Engineer: The target is a bacterial SgcJ/EcaC family oxidoreductase: MLDEKTAIENLYAENVAALIAGDVAALARFYTHDAIQFPPGAPPLVGWDAIRSSLEHELDGIALDATVEIVEVVIAGDWAYARGHYHTAVIPQAGGRRTVTTGSWLDILKRQADGSWKISRSAWSSYEPAEEAT

The starting minibinder is: RRRRRRRLRKLRRLLFDDDDDDDDDDDDDDDDDDDDADAVVLAILQMMEEFSENVQPFVKELEANGDFEAAAEAKKQWRKIVAEIVADLEAMLN

The predicted pose of the binder on its target:
Amino acid sequence: MLDEKTAIENLYAENVAALIAGDVAALARFYTHDAIQFPPGAPPLVGWDAIRSSLEHELDGIALDATVEIVEVVIAGDWAYARGHYHTAVIPQAGGRRTVTTGSWLDILKRQADGSWKISRSAWSSYEPAEEAT
Amino acid sequence: RRRRRRRLRKLRRLLFDDDDDDDDDDDDDDDDDDDDADAVVLAILQMMEEFSENVQPFVKELEANGDFEAAAEAKKQWRKIVAEIVADLEAMLN
Repeated sequence: MLDEKTAIENLYAENVAALIAGDVAALARFYTHDAIQFPPGAPPLVGWDAIRSSLEHELDGIALDATVEIVEVVIAGDWAYARGHYHTAVIPQAGGRRTVTTGSWLDILKRQADGSWKISRSAWSSYEPAEEAT
Repeated sequence: RRRRRRRLRKLRRLLFDDDDDDDDDDDDDDDDDDDDADAVVLAILQMMEEFSENVQPFVKELEANGDFEAAAEAKKQWRKIVAEIVADLEAMLN
């Protein structure tokens, strides 16, 4: 039995794992080619190439430890949305204090011709940075 | 019942500053499939509102720094993306 909600949940688990591994090229399979990201306080990133370049720039010189909590997944035909919370720790590779950022996210997903799901539109908001984990 | 047409009309009001605010909608709710589609429409509306909140401070900062060409480009991209999201909504209603 193929559970569409579980497939979307697995997409996020794999996405997070690739991000933690720093494997930006592997992230391509989770986004439509025309995907758009709406980061807080910055212009939209239009298309996978822009998203990839931004990720490569942001990950330069750091390591990430990240978790994603899915609060809701709703599927309507070939479209879905997912929303939840994220917790990201940034660890400078040169050493130093890690910082933790938390926030919420909302994604619109589209079913592909092969039956897989990809993120088509993604937005998130950062809360004020959490204190260093104690 | 909430209808996709009412939600699209509300979206149009937000995007194009339309003064048609006397829309009383029929409220007959008895269909589960419409509820899931309604949820996706509402999520897209939330995304558009969040996009506006995300980009506006960036445009203001660019203008304050005298980066008017970059600010104008950001506004142009915002309008283009709004049009794409409207197209997404129209596709879901079919």

Analyst: Every structure and every change in binding here is a computational prediction, not a measurement.

Engineer: What do M47E and E50R do in the binder's second helix?

Analyst: They are predicted to be damaging, and the model finds no reliable placement for the binder. In the parent, M47 lies against target F38, L106, I108 and the R121 to A123 stretch, while E50 hydrogen-bonds to target S125. Burying a charge in that largely hydrophobic site is probably costly, though either mutation could be responsible.

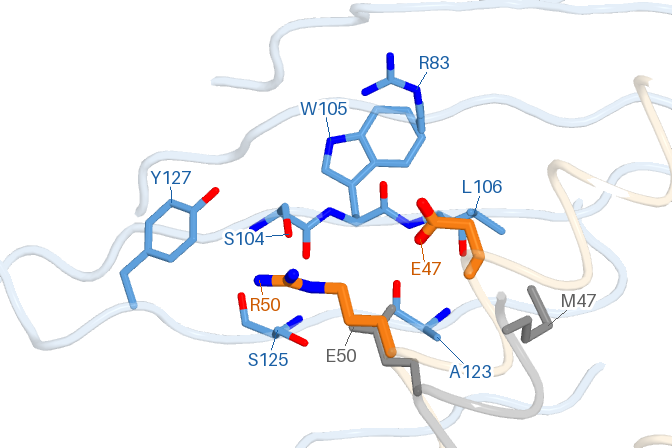
M47E and E50R near target L106, A123 and S125, with old side chains gray, new ones orange and target residues blue. Each close-up shows one of several predicted models, with close polar atoms joined by dashes; a bond that most other predictions lack is treated as absent in the text.

Engineer: What about A39K, N54E and V55I?

Analyst: That variant scores below the parent, with its position on the target uncertain. A39 touches target V74, V55 only grazes the target, and N54 hydrogen-bonds to the backbone of target F38. Glutamate lacks asparagine's side-chain hydrogen-bond donor, which may matter, but the three effects can't be separated.

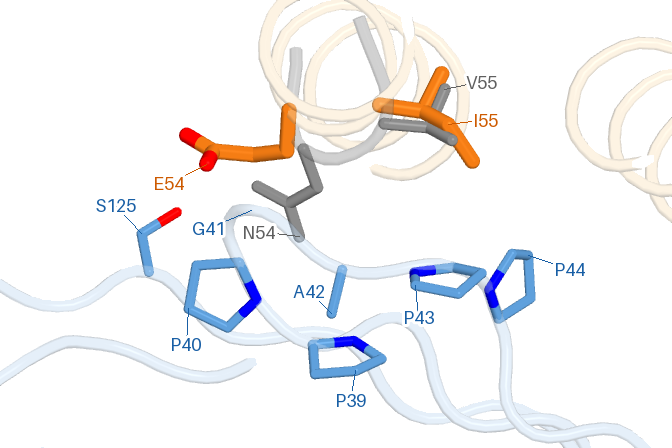
N54E and V55I beside the target loop from P39 to P44.

Engineer: And A39L with I81L?

Analyst: The pair is less likely to bind, by the model, and has no dependable pose. The parent's I81, on the third helix, sits against target I36, F38 and P44. Leucine is similarly hydrophobic but branches differently, so shape may be the issue there, or in the added bulk by target V74.

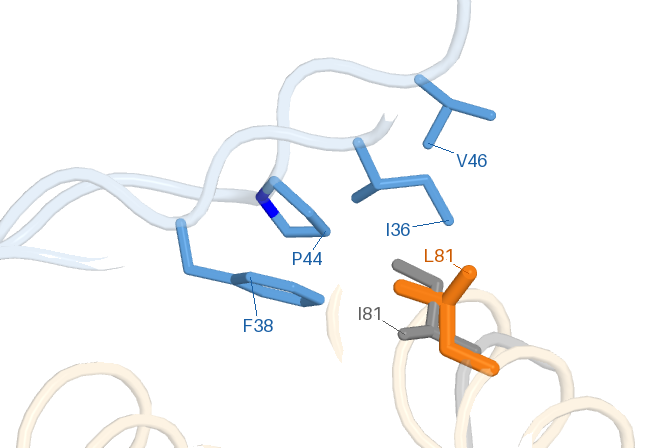
I81L with target I36, F38, P44 and V46.

Engineer: The next round has D36F and A43M.

Analyst: It scores below the parent, again without a trustworthy complex. D36 rests on target V74 and A43 on target Y81. Both replacements are much larger and might crowd the helix off the surface.

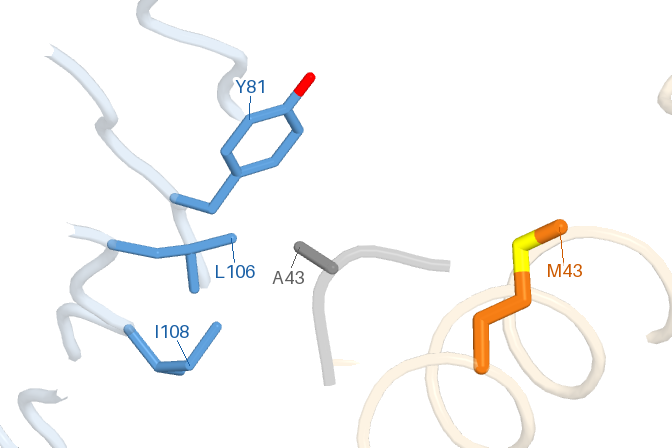
A43M with target Y81, L106 and I108.

Engineer: How about D36L and A37F?

Analyst: These are predicted to be damaging, and the binder's placement is unclear. The parent's D36 meets target V74, while A37 just brushes target A76. Extra hydrophobic bulk here brings no benefit in this combination.

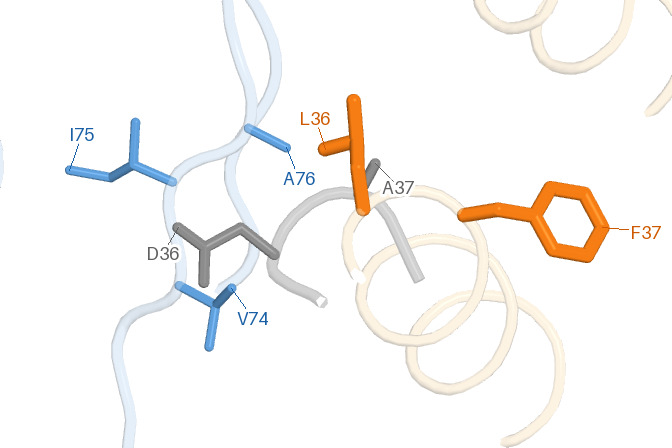
D36L and A37F with target V74, I75 and A76.

Engineer: What happens with A39K and F51K?

Analyst: The design is more likely to bind, by the model, and becomes the parent. K39 keeps the contact with target V74. F51 lay against target F38 and P44; K51 touches target F38 and A123 and hydrogen-bonds to the backbones of F38 and W124. Lysine plausibly suits this spot because its carbon chain can pack while its amine reaches backbone carbonyls, though the credit belongs to the pair. Elsewhere, binder N54 loses its hydrogen bond and E84 its salt bridge to target R121.

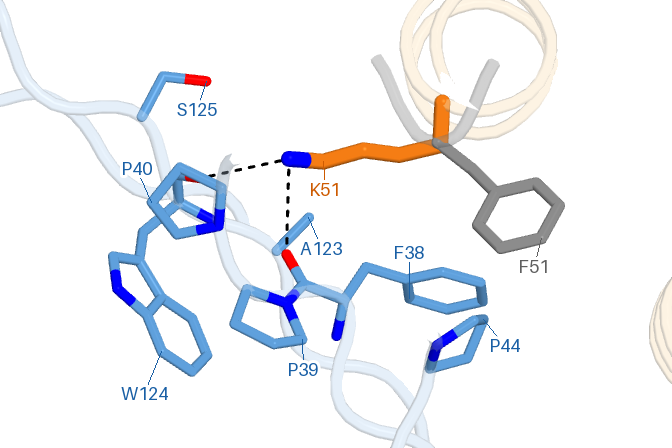
F51K with target F38, P44, A123 and W124.

Engineer: Then K39L and I44S?

Analyst: They are predicted to be tolerated, scoring about level with the parent, which stays. L39 still touches target V74, while serine gives up most of I44's contact with target I108. Either neither change matters much, or they offset each other.

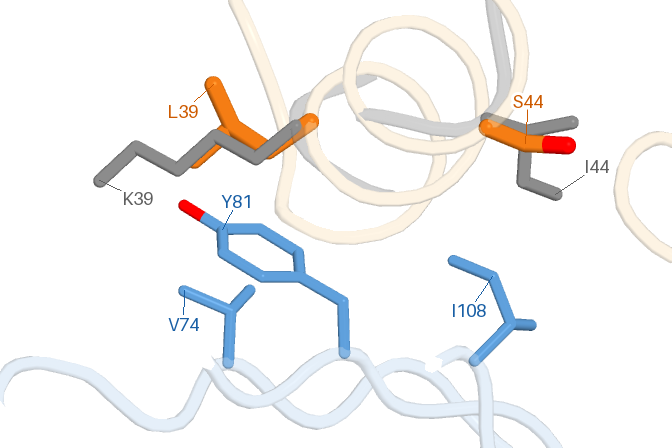
K39L and I44S with target V74, Y81 and I108.

Engineer: What does E84I do in the third helix?

Analyst: It scores above the parent and is carried forward. E84 had only glancing contact with target I36 and R121, whereas isoleucine settles against I36. A hydrophobic neighbor probably serves I36 better than an acid without its salt bridge. Binder V40, M48 and W78 also gain contacts, with target Y81, F38 and P44 respectively.

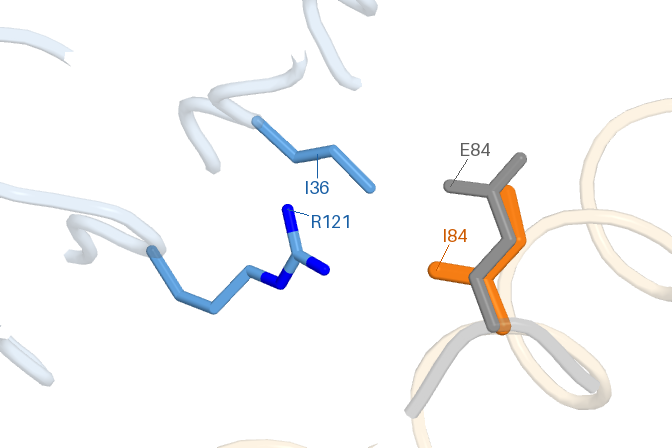
E84I with target I36 and R121.

Engineer: And K51L?

Analyst: By the model, that is less likely to bind. Leucine still touches target F38 but cannot make lysine's backbone hydrogen bonds, and binder M48 and W78 lose contacts too. This single mutation suggests that position 51 needs more than hydrophobic packing.

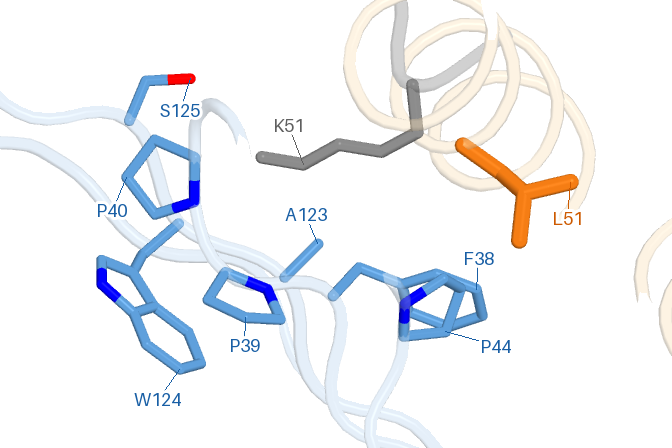
K51L with target F38, A123 and W124.

Engineer: What about D36S, F58D and I85Y?

Analyst: Together they score far below the parent, with no credible pose. In the parent, D36 meets target V74 and A76, F58 covers target P43, and I85 lies along target R121. Putting a charge by the proline or a bulky ring by the arginine could each hurt, but no mutation is isolated.

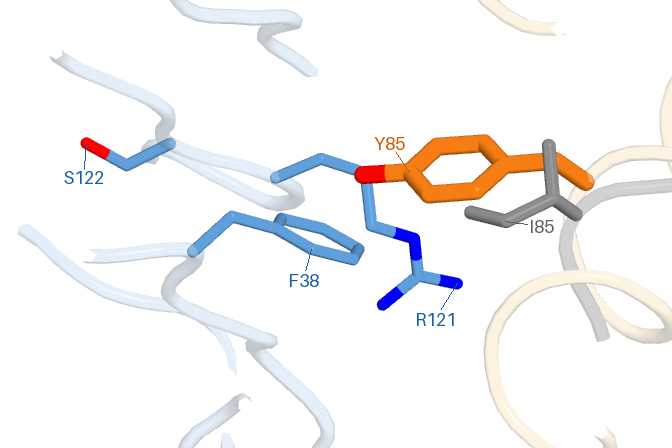
I85Y with target F38, R121 and S122.

Engineer: How do I44V and D88R fare?

Analyst: They are predicted to be severely damaging, and the model cannot place the binder with confidence. I44 touches target I108, while D88 lies against target W79 and forms a salt bridge with target R121. Arginine would turn that attraction into repulsion. It is the likelier cause, since even serine at 44 was tolerated alongside K39L.

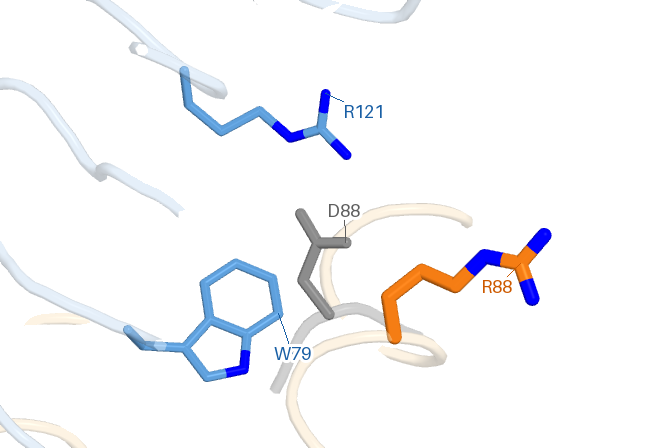
D88R with target W79 and R121.

Engineer: What about D36N alone?

Analyst: It is predicted to be advantageous and joins the parent. N36 keeps the contacts with target V74 and A76, and adds one with target I75, including a backbone hydrogen bond. The amide is about aspartate's size but is neutral and can donate a hydrogen bond, which probably suits this strand.

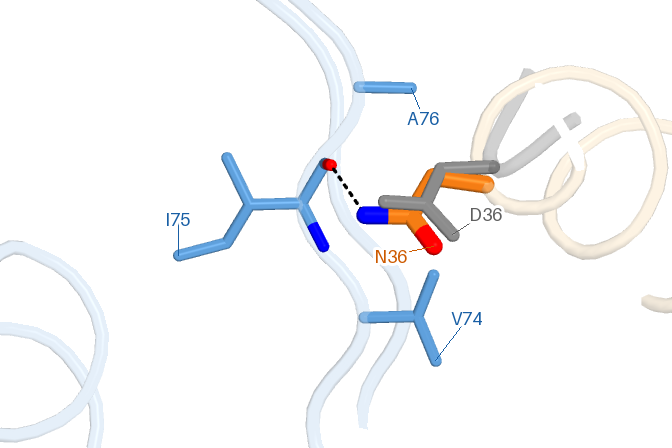
D36N with target V74, I75 and A76.

Engineer: And A37V with F58M?

Analyst: This pair scores above the parent, so both are kept. V37 only brushes target A76, as alanine did, and M58 has less contact with target P43 than phenylalanine had. The contacts don't explain the gain.

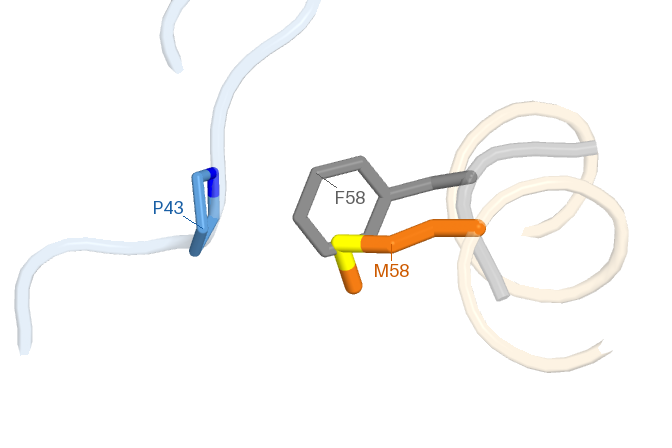
F58M with target P43.

Engineer: What does K39F do?

Analyst: It makes the design less likely to bind, by the model. Phenylalanine touches target V74 just as lysine does, and binder M47 even gains contact with target L106, so the contacts offer no clear reason.

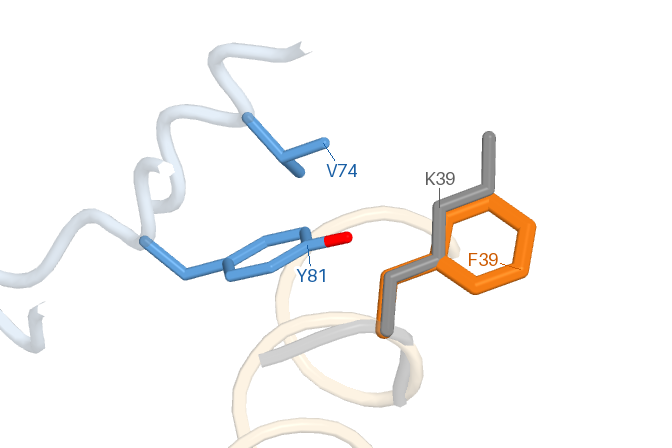
K39F with target V74 and Y81.

Engineer: Next come V40L, M48N and K51R.

Analyst: That round scores far below the parent. L40 adds target W79 to valine's contacts with A80 and Y81, but N48 loses methionine's hold on target F38. R51 still touches F38 but lacks lysine's backbone hydrogen bonds, and binder E50, W78 and I81 also lose interactions. Weakening around target F38 is a plausible cause, and positive charge alone doesn't appear to preserve the bonds at 51.

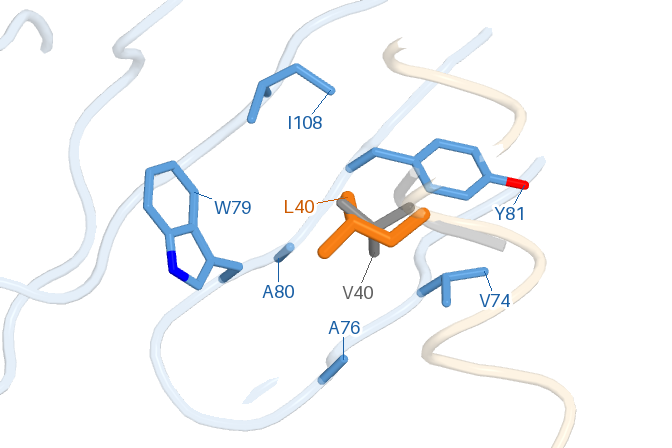
V40L with target W79, A80 and Y81.

Engineer: What about I44M, N54Q and A91D?

Analyst: The combination is predicted to be advantageous and becomes the parent. M44 reaches target R121 as well as I108. Q54, longer than asparagine, hydrogen-bonds to the backbone of target G41, which N54 only grazed. D91 packs against and hydrogen-bonds to target W79, which alanine hardly reached. Meanwhile, binder K51 trades its earlier bonds for one to the backbone of target P39, and E50 loses its bond to target S125. Any of the three mutations could supply the gain.

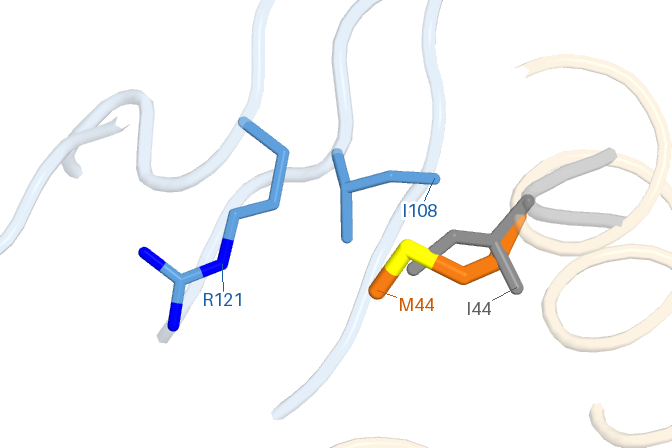
I44M with target I108 and R121.

Engineer: And D25N, in the binder's loop?

Analyst: It is predicted to be tolerated, with essentially no change, and isn't kept. Neither side chain has a lasting contact with the target.

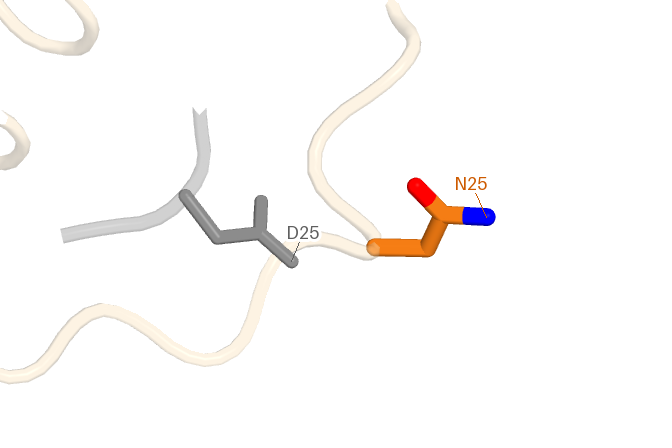
D25N, with no target residue close enough to be drawn.

Engineer: How do Q46E and I81T fare?

Analyst: They score below the parent. Position 46 makes no stable target contact either way. I81 touches target F38, P44 and V46, while threonine meets I36 and F38 but loses the other two. Binder K51 returns to its earlier backbone partners, and M44 loses target R121. A smaller, polar residue at 81 probably covers this hydrophobic patch less well, though Q46E may contribute.

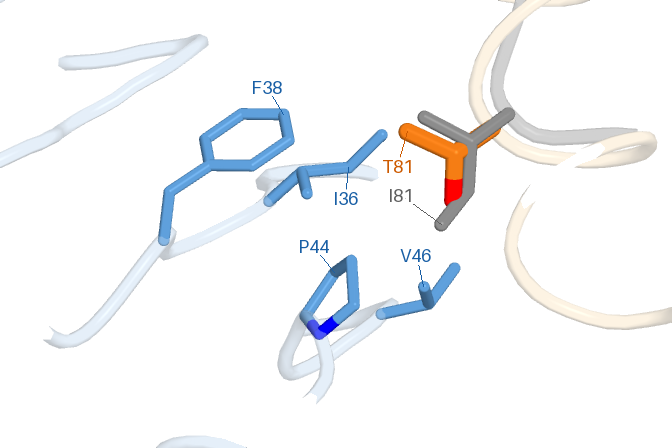
I81T with target I36, F38, P44 and V46.

Engineer: Which design comes out best overall?

Analyst: The one carrying D36N, A37V, A39K, I44M, F51K, N54Q, F58M, E84I and A91D. It is far more likely to bind than the start, by the model, and its predicted interface is confident.

Its sequence is: RRRRRRRLRKLRRLLFDDDDDDDDDDDDDDDDDDDNVDKVVLAMLQMMEEKSEQVQPMVKELEANGDFEAAAEAKKQWRKIVAIIVADLEDMLN

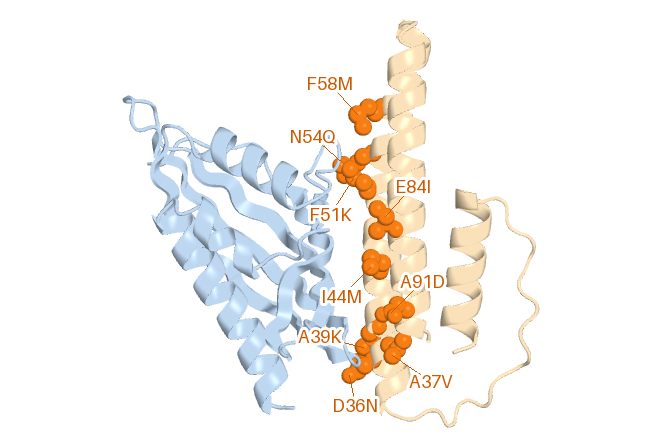
The final complex, with the target pale blue, the binder pale orange and side chains that differ from the start as orange spheres.

Engineer: So what does this target want from a binder?

Analyst: The predictions favor a hydrophobic center: binder M47, M48 and I81 around target F38, with I84 on target I36, M44 on target I108, and V40 and A43 on target Y81. Around it, they favor polar groups that reach the target's backbone: binder N36 to I75, and binder K51 and Q54 to the loop from P39 to A42. Binder D88 supplies an acid for target R121, and joins D91 and M92 against target W79.

Single mutations give the clearest support for asparagine at 36, isoleucine at 84 and lysine at 51, and argue against leucine at 51 and phenylalanine at 39. With less certainty, since these came in combinations, the predictions also favor avoiding a charge at 47, a positive residue at 88, small polar residues at 48 and 81, and bulky hydrophobic ones at 36.